# Tuning a nanobody against a mycobacterial thioesterase

The target is a thioesterase from Mycobacteriaceae, possibly a single domain of it. The site combines strands bearing nonpolar side chains with helices and loops carrying acidic and basic ones.

Target sequence: MVSGIDLAAMLHDAANDLVAELFGAADLNSLAKLVIRPVLRGISAVFDAPLTPGTPVIVGATLESLSRRSFELRTGAWMAQTRELVAHGGAAFVVVDAKSRKAVAVPENVTDALRRLRPALSASAKTSDNQ

Starting nanobody (VHH): QVQLQESGGGLVQAGGSLRLSCAASGSISNFNRMGWYRQAPGKQRELVAAIYSDGDTNYANSVKGRFTISRDNAANTVYLQMNSLKPEDTAVYYCNVLGELRDGFYFKYWGQGTQVTVSS

In silico complex, binder last:
């Protein structure tokens, strides 16, 4: 069986991929060098079905919520062939200025990146609101 | 699942040109962003160029004016025209796409990479 720790790491990798995309960074190392950068505040993982090693999965992330100085992502992992949900989770971030170490507003380049993804992220937000 | 087929790499003399292509196929055909990253030996992977579904582009400063990214949305294919190549452009070039399945979830996929070698 794939361990819960491995599956949680996959979910978190998907969150980091989307955060890097939003902040215009190539990877986590580049993200950590930004002056205005996201700082992880919390993560969650829920294991919905067992996963045998070697089973191909698709892991992805979406925006759960956006506040002035923070945002939350929702993550999911599905079996590639059947699309059965095997895990889901979340990641919460606060935006900080690395020099002052204070929380600051989400930058305009991040909100511009969200606008490029807007139809999908808006649909995800509506789904959350209806629940 | 998404499969990425990269082509166009190789050996070229400084000042020369290469055109990379990457065709995306599989169960996801809606790609918000397609792009190219590169990794030279001993260095971190870096963004070279990205192109979004609305046509917006982003280039690394080191390649601006020399490289041009384009995409064919009907073929789900991204291209990188690399002109005025320099030895420092030598790297493995990776195709990368940001795909959407449904419900607004975004998935990243990487190609296997193609070697570009620029000799002096």
């Amino acid at each position: 069986m794939v361990s819960g720790i491995d599956l949680a790491a996959m979910l978190h990798d998907a969150a980091n991929d989307l955060v890097a995309e939003l902040f215009g960074a190539a990877d986590l190392n580049s993200l950590a060098k930004l002056v205005i950068r996201p700082v992880l505040r919390g993560i969650s993982a829920v294991f919905d079905a067992p996963l045998t090693p070697g089973t191909p999965v698709i892991v992805g992330a979406t925006l759960e919520s956006l506040s002035r100085r923070s945002f939350e992502l929702r993550t999911g992992a599905w079996m590639a062939q059947t699309r059965e949900l095997v895990a889901h989770g979340g990641a919460a971030f606060v935006v900080v200025d690395a020099k002052s170490r204070k929380a600051v507003a989400v930058p305009e380049n991040v909100t511009d990146a969200l606008r490029r993804l807007r139809p999908a992220l808006s649909a995800s937000a509506k789904t959350s609101d209806n629940q | 699942q998404v499969q990425l087929q990269e082509s166009g790499g190789g050996l070229v003399q400084a000042g020369g040109s290469l055109r990379l292509s990457c065709a995306a196929s599989g169960s996801i055909s809606n790609f918000n962003r397609m792009g190219w990253y590169r990794q030279a030996p001993g260095k971190q992977r870096e963004l070279v160029a990205a192109i979004y579904s609305d046509g917006d582009t982003n280039y690394a400063n080191s390649v601006k004016g020399r490289f041009t990214i384009s995409r064919d949305n009907a073929a789900n294919t991204v291209y990188l025209q690399m002109n005025s190549l320099k030895p420092e452009d030598t790297a493995v070039y990776y195709c990368n796409v940001l795909g959407e399945l449904r419900d607004g979830f975004y998935f990243k996929y990487w190609g296997q990479g193609t070697q570009v070698t620029v000799s002096s």

All structures and binding changes here are computed, not measured. Numbering is sequential along each chain, with no antibody scheme applied.

## Step 1: p.Tyr106Asn

True or false: p.Tyr106Asn, in the binder's CDR3 loop, changes binding very little.

Prediction: False; binding deteriorates. Tyr106 pairs backbones with target Ala61, hydrogen-bonds to the Leu117 backbone and rests against Leu117, Ala120 and Leu121. The variant cannot be placed reliably, but asparagine is probably too small and polar to replace the ring.

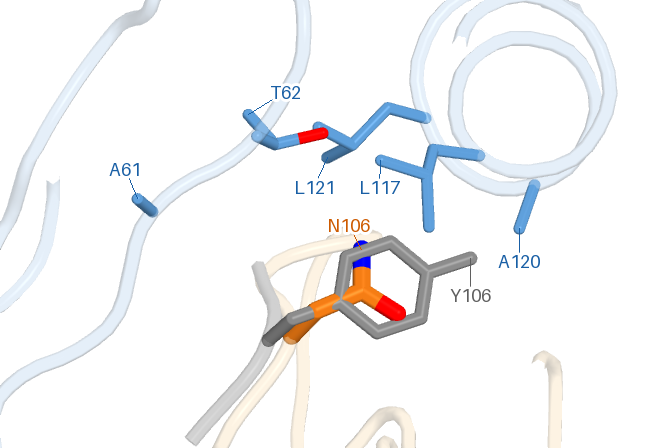
Position 106 in p.Tyr106Asn, with the old side chain gray, the new one orange, and target residues including Ala61, Leu117 and Leu121 blue. In every panel, a dashed line is a polar contact in that particular model; only those that persist from model to model count as bonds in the text.

## Step 2: p.Phe107Pro

Does p.Phe107Pro in CDR3 make the binder stickier?

Prediction: No, less sticky. Phe107 covers target Ile58, Val59, Gly60 and Trp78. Proline yields no dependable pose; its rigid ring may distort the backbone beside binder Tyr106.

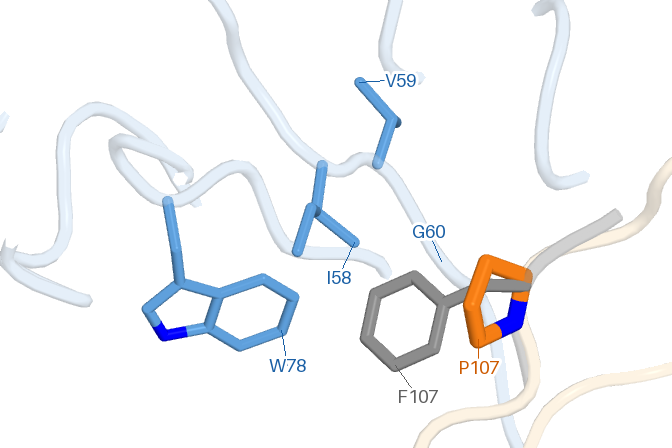
The p.Phe107Pro replacement with target Ile58, Val59, Gly60 and Trp78.

## Step 3: p.Leu101Ile/p.Arg102Phe

Is p.Leu101Ile/p.Arg102Phe in CDR3 likely to make the binder stickier?

Prediction: Yes, likely stickier, and both replacements are kept. Residue 101 shifts from target Arg83 to Ile58. Phe102 meets target Trp78, whereas arginine had no steady partner, and binder Tyr106 gains contact with target Arg118. Added nonpolar packing may help, though neither replacement is tested alone.

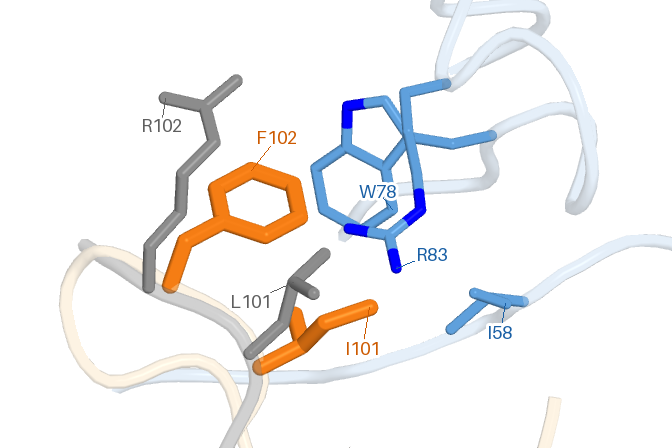
The p.Leu101Ile/p.Arg102Phe pair with target Ile58, Trp78 and Arg83.

## Step 4: p.Phe105Leu

True or false: compared with the best design so far, p.Phe105Leu in CDR3 changes binding very little.

Prediction: False; binding deteriorates sharply. Phe105 nestles among target Ala61, Thr62, Arg74, Thr75 and Trp78. Leucine leaves the pose uncertain, suggesting that this surface needs a broad, flat ring as well as hydrophobicity.

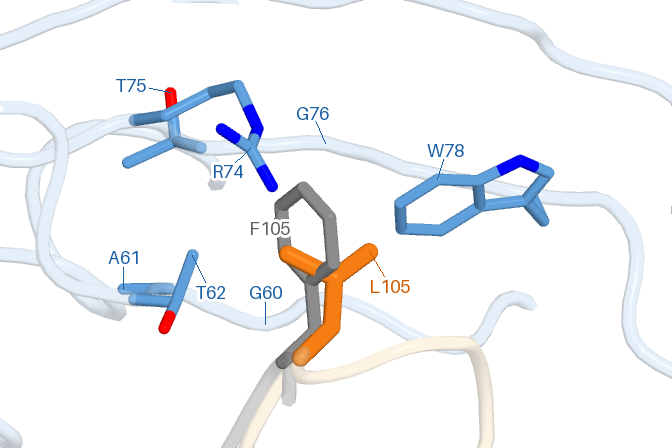
The p.Phe105Leu replacement among target residues including Ala61, Arg74 and Trp78.

## Step 5: p.Gly99Lys

Does p.Gly99Lys in CDR3 make the binder stickier?

Prediction: No, far less sticky. Gly99 has no steady target partner and the variant has no reliable pose, so contacts do not explain the loss. The loop may need glycine's small size or flexibility.

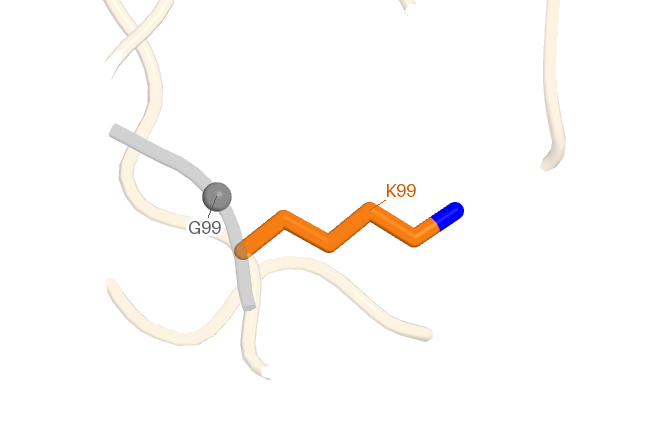
The p.Gly99Lys replacement, with no target residue near enough to draw.

## Step 6: p.Asn32Asp/p.Phe102Glu

Is p.Asn32Asp/p.Phe102Glu, spanning CDR1 and CDR3, likely to make the binder stickier?

Prediction: No, likely less sticky. Asn32 leans on target Leu117, whereas aspartate only grazes Arg116. Glu102 keeps the contact with target Trp78 and adds a salt bridge to Arg83, while binder Ile101 also reaches Trp78. These gains may not repay losing an aromatic ring and the Leu117 contact.

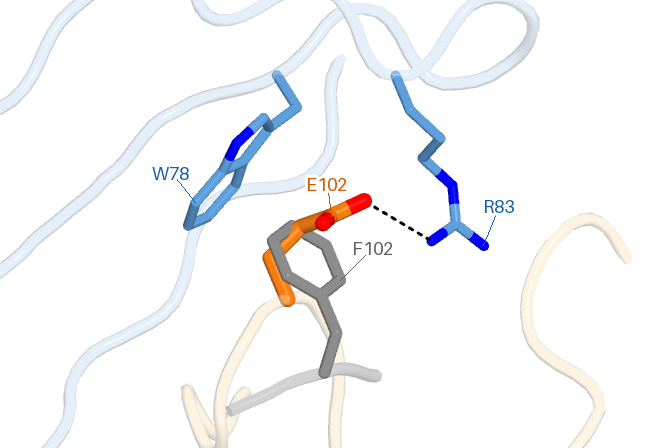
The p.Phe102Glu replacement with target Trp78 and Arg83.

## Step 7: p.Leu98His/p.Phe102Ile

True or false: p.Leu98His/p.Phe102Ile in CDR3 changes binding very little.

Prediction: False; binding deteriorates. Leu98 lies against target Glu21 and Leu117, and binder Phe102 against target Trp78. The new contacts are uncertain; added polarity at 98, the lost ring at 102, or both could be responsible.

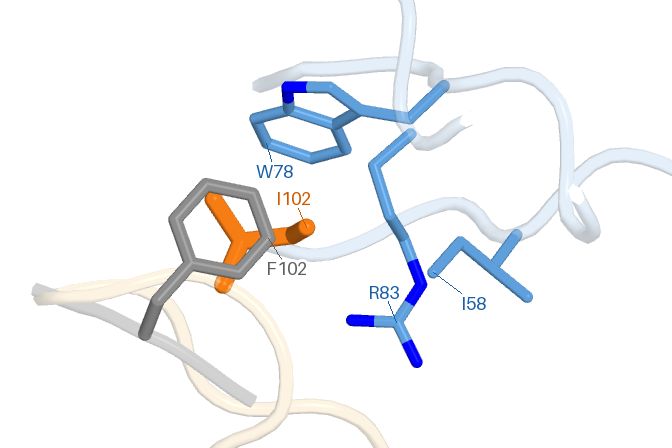
The p.Phe102Ile replacement with target Ile58, Trp78 and Arg83.

## Step 8: p.Leu98Asp

Does p.Leu98Asp make the binder stickier?

Prediction: No, far less sticky. No trustworthy complex emerges. Aspartate would put a negative charge where leucine touches the target's acidic Glu21 and nonpolar Leu117, probably suiting neither.

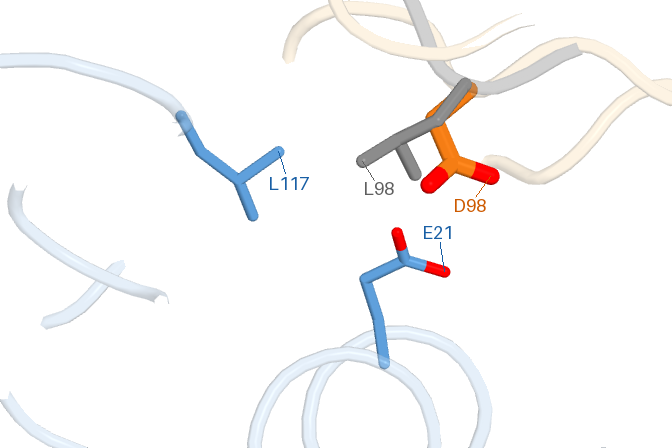
The p.Leu98Asp variant laid onto the earlier design's pose, with target Glu21 and Leu117.

## Step 9: p.Tyr52Arg/p.Gly104Leu

Is p.Tyr52Arg/p.Gly104Leu, spanning CDR2 and CDR3, likely to make the binder stickier?

Prediction: No, likely much less sticky. Tyr52 rests on target Arg116, and the binder's Gly104 backbone hydrogen-bonds to target Thr62. The variant's placement is unresolved. Arginine could repel Arg116, or leucine could crowd the loop.

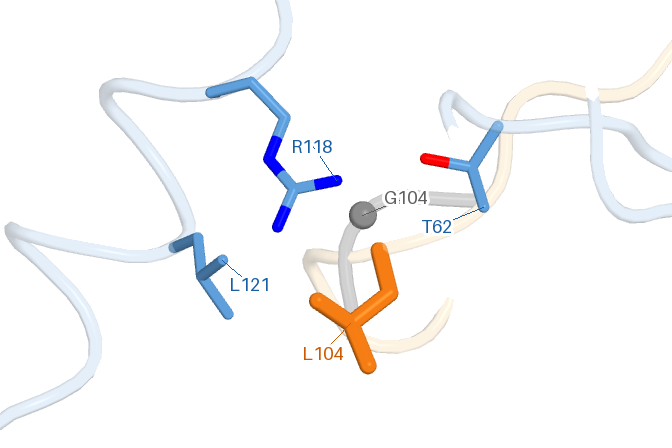
The p.Gly104Leu replacement with target Thr62, Arg118 and Leu121.

## Step 10: p.Leu98Tyr/p.Phe105Leu

True or false: p.Leu98Tyr/p.Phe105Leu changes binding very little.

Prediction: False; binding deteriorates greatly, with no dependable pose. Tyrosine adds bulk where leucine meets target Glu21 and Leu117, while position 105 loses its ring against the strands. Since p.Phe105Leu alone causes a large predicted loss, tyrosine's effect is unknown.

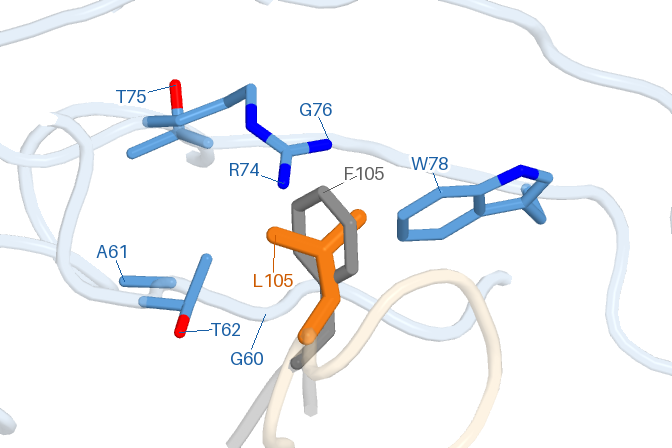
The p.Phe105Leu replacement near target residues including Thr62, Thr75 and Trp78.

## Step 11: p.Phe105Tyr/p.Tyr106Arg

Does p.Phe105Tyr/p.Tyr106Arg make the binder stickier?

Prediction: No, far less sticky. In the best design so far, Phe105 sits on the strands, while Tyr106 keeps its hydrogen bonds and touches target Leu18, Leu117 and Arg118. The variant cannot be positioned with confidence. A hydroxyl at 105 may fit poorly, or arginine may repel target Arg118.

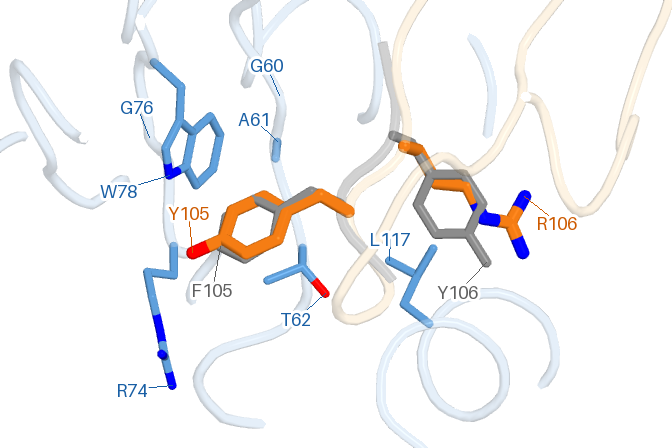
The p.Phe105Tyr/p.Tyr106Arg pair with target residues including Ala61, Trp78 and Leu117.

## Step 12: p.Tyr106Thr

Is p.Tyr106Thr likely to make the binder stickier?

Prediction: No, likely less sticky. The new contacts are unclear, but threonine, like asparagine, probably lacks the reach to cover target Leu18 and Leu117 as tyrosine does.

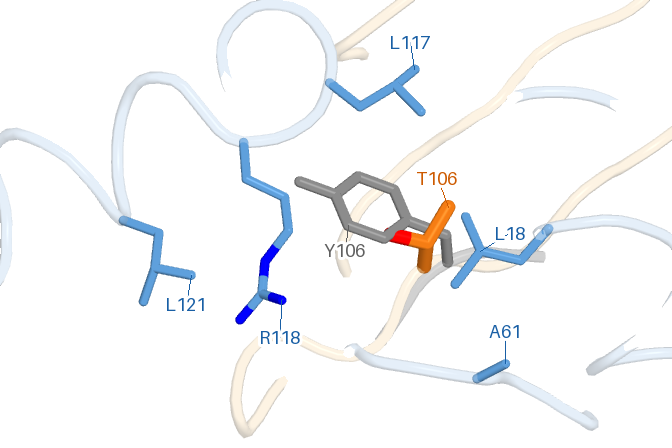
The p.Tyr106Thr replacement with target residues including Leu18, Leu117 and Arg118.

## Step 13: p.Phe107Val

True or false: p.Phe107Val changes binding very little.

Prediction: False; binding improves greatly, and valine is kept. By now Phe107 contacts only target Ile58, and valine merely brushes Val59. Elsewhere, binder Gln1 and Lys108 gain hydrogen bonds to the backbones of target Val57 and Asp17, respectively, and binder Ile101 reaches target Trp78. A smaller side chain may let the loop settle without proline's backbone constraint.

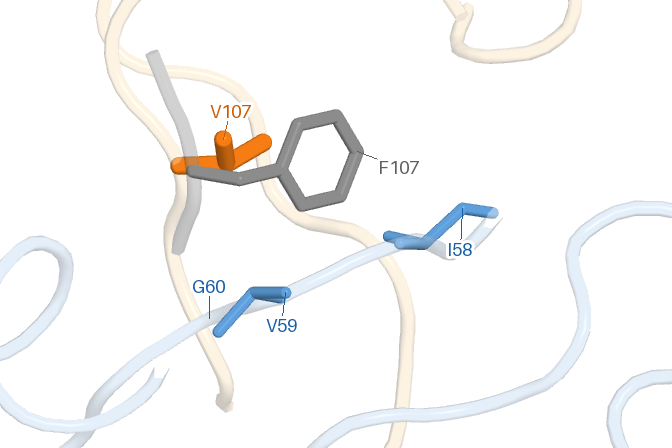
The p.Phe107Val replacement with target Ile58, Val59 and Gly60.

## Step 14: p.Leu98Asp/p.Ile101Met

Does p.Leu98Asp/p.Ile101Met make the binder stickier?

Prediction: No, far less sticky, and the pose is uncertain. Leu98 touches target Glu21, and binder Ile101 touches target Ile58 and Trp78. Aspartate near Glu21 could explain the loss, as in step 8, so methionine cannot be judged.

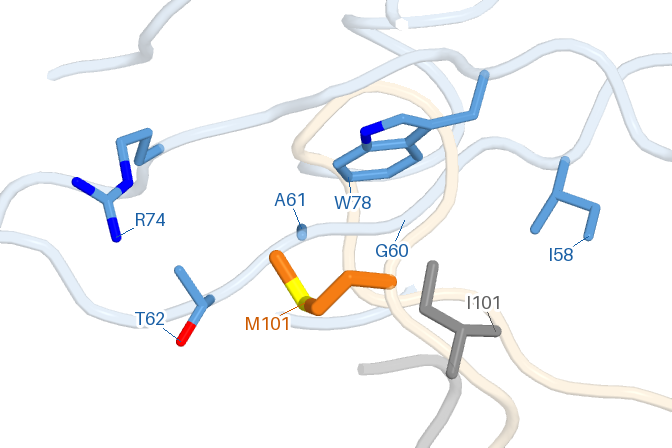
The p.Ile101Met replacement laid onto the earlier design's pose, with target residues including Ile58 and Trp78.

## Step 15: p.Leu98Arg/p.Phe105Ile

Is p.Leu98Arg/p.Phe105Ile likely to make the binder stickier?

Prediction: No, likely much less sticky. Arginine could in principle pair with leucine's neighbor, target Glu21, but no reliable structure supports this. Losing the Phe105 ring against target Gly60, Arg74 and Trp78 is a plausible cause, though arginine may contribute.

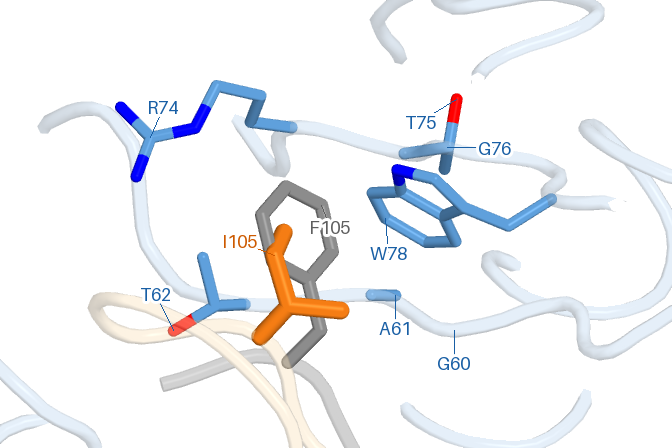
The p.Phe105Ile replacement with target residues including Gly60, Arg74 and Trp78.

## Step 16: p.Val107Ile/p.Lys108Arg

True or false: p.Val107Ile/p.Lys108Arg in CDR3 changes binding very little.

Prediction: False; binding improves, and both replacements are kept. Residue 107 still only grazes target Val59. Arg108 retains lysine's salt bridge to target Glu21, trades the hydrogen bond to the Asp17 backbone for a salt bridge, and hydrogen-bonds to the Ala25 and Ala26 backbones.

Binder Arg33 and Tyr37 gain hydrogen bonds to target Glu21, and Tyr37 meets target Gly24. In exchange, binder Gln1 and Tyr106 lose their hydrogen bonds to target Val57 and Leu117, and binder Leu98 leaves Glu21. Arginine's broad, hydrogen-bonding tip may explain the gain, but its effect is not isolated.

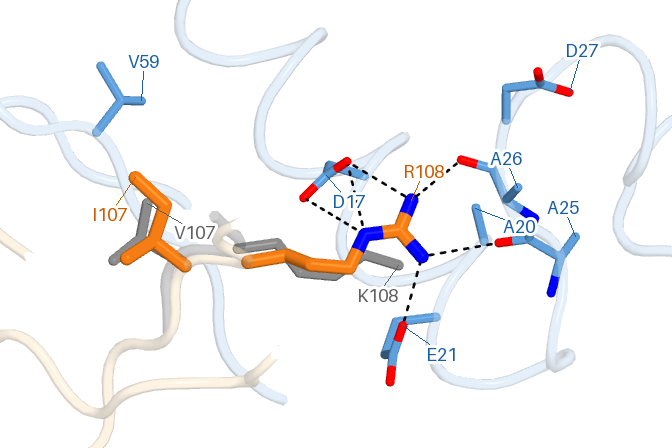
The p.Val107Ile/p.Lys108Arg pair with target residues including Asp17, Glu21, Ala25, Ala26 and Val59.

## What this target wants

The best design overall carries p.Leu101Ile/p.Arg102Phe/p.Phe107Ile/p.Lys108Arg. It is predicted to bind far better than the start, with a confidently modelled interface.

Final sequence: QVQLQESGGGLVQAGGSLRLSCAASGSISNFNRMGWYRQAPGKQRELVAAIYSDGDTNYANSVKGRFTISRDNAANTVYLQMNSLKPEDTAVYYCNVLGEIFDGFYIRYWGQGTQVTVSS

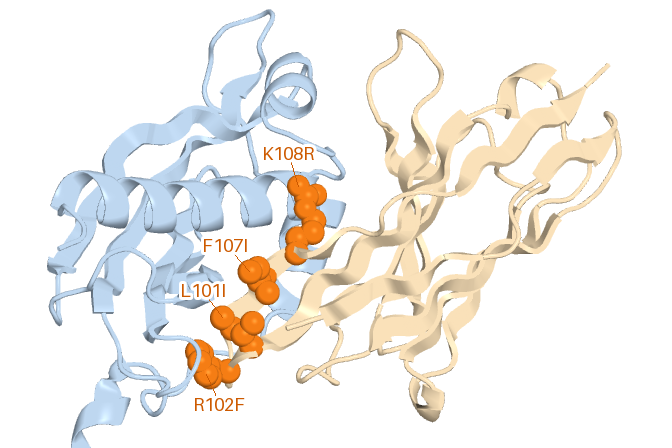
The final complex, with the target pale blue, the binder pale orange and the changed side chains as orange spheres.

The predictions favor an interface carried by CDR3: Phe105 on the target's strands, Tyr106 against target Leu117, and backbone hydrogen bonds from binder Gly104 and Tyr106 to target Thr62 and Ala61. They also favor nonpolar Ile101 with aromatic Phe102 beside target Trp78, and a compact, branched residue at 107.

Around this core, the favored design matches charges. Binder Arg33 and Arg108 face the target's acidic Asp17 and Glu21 patch, while binder Asp54 and Asp56 pair with target Arg116.

The predictions disfavor removing the rings at binder positions 105 and 106, and placing aspartate at 98, lysine at 99 or proline at 107. Changing binder Tyr52 and Gly104 together also fares poorly, so keeping both is the cautious choice.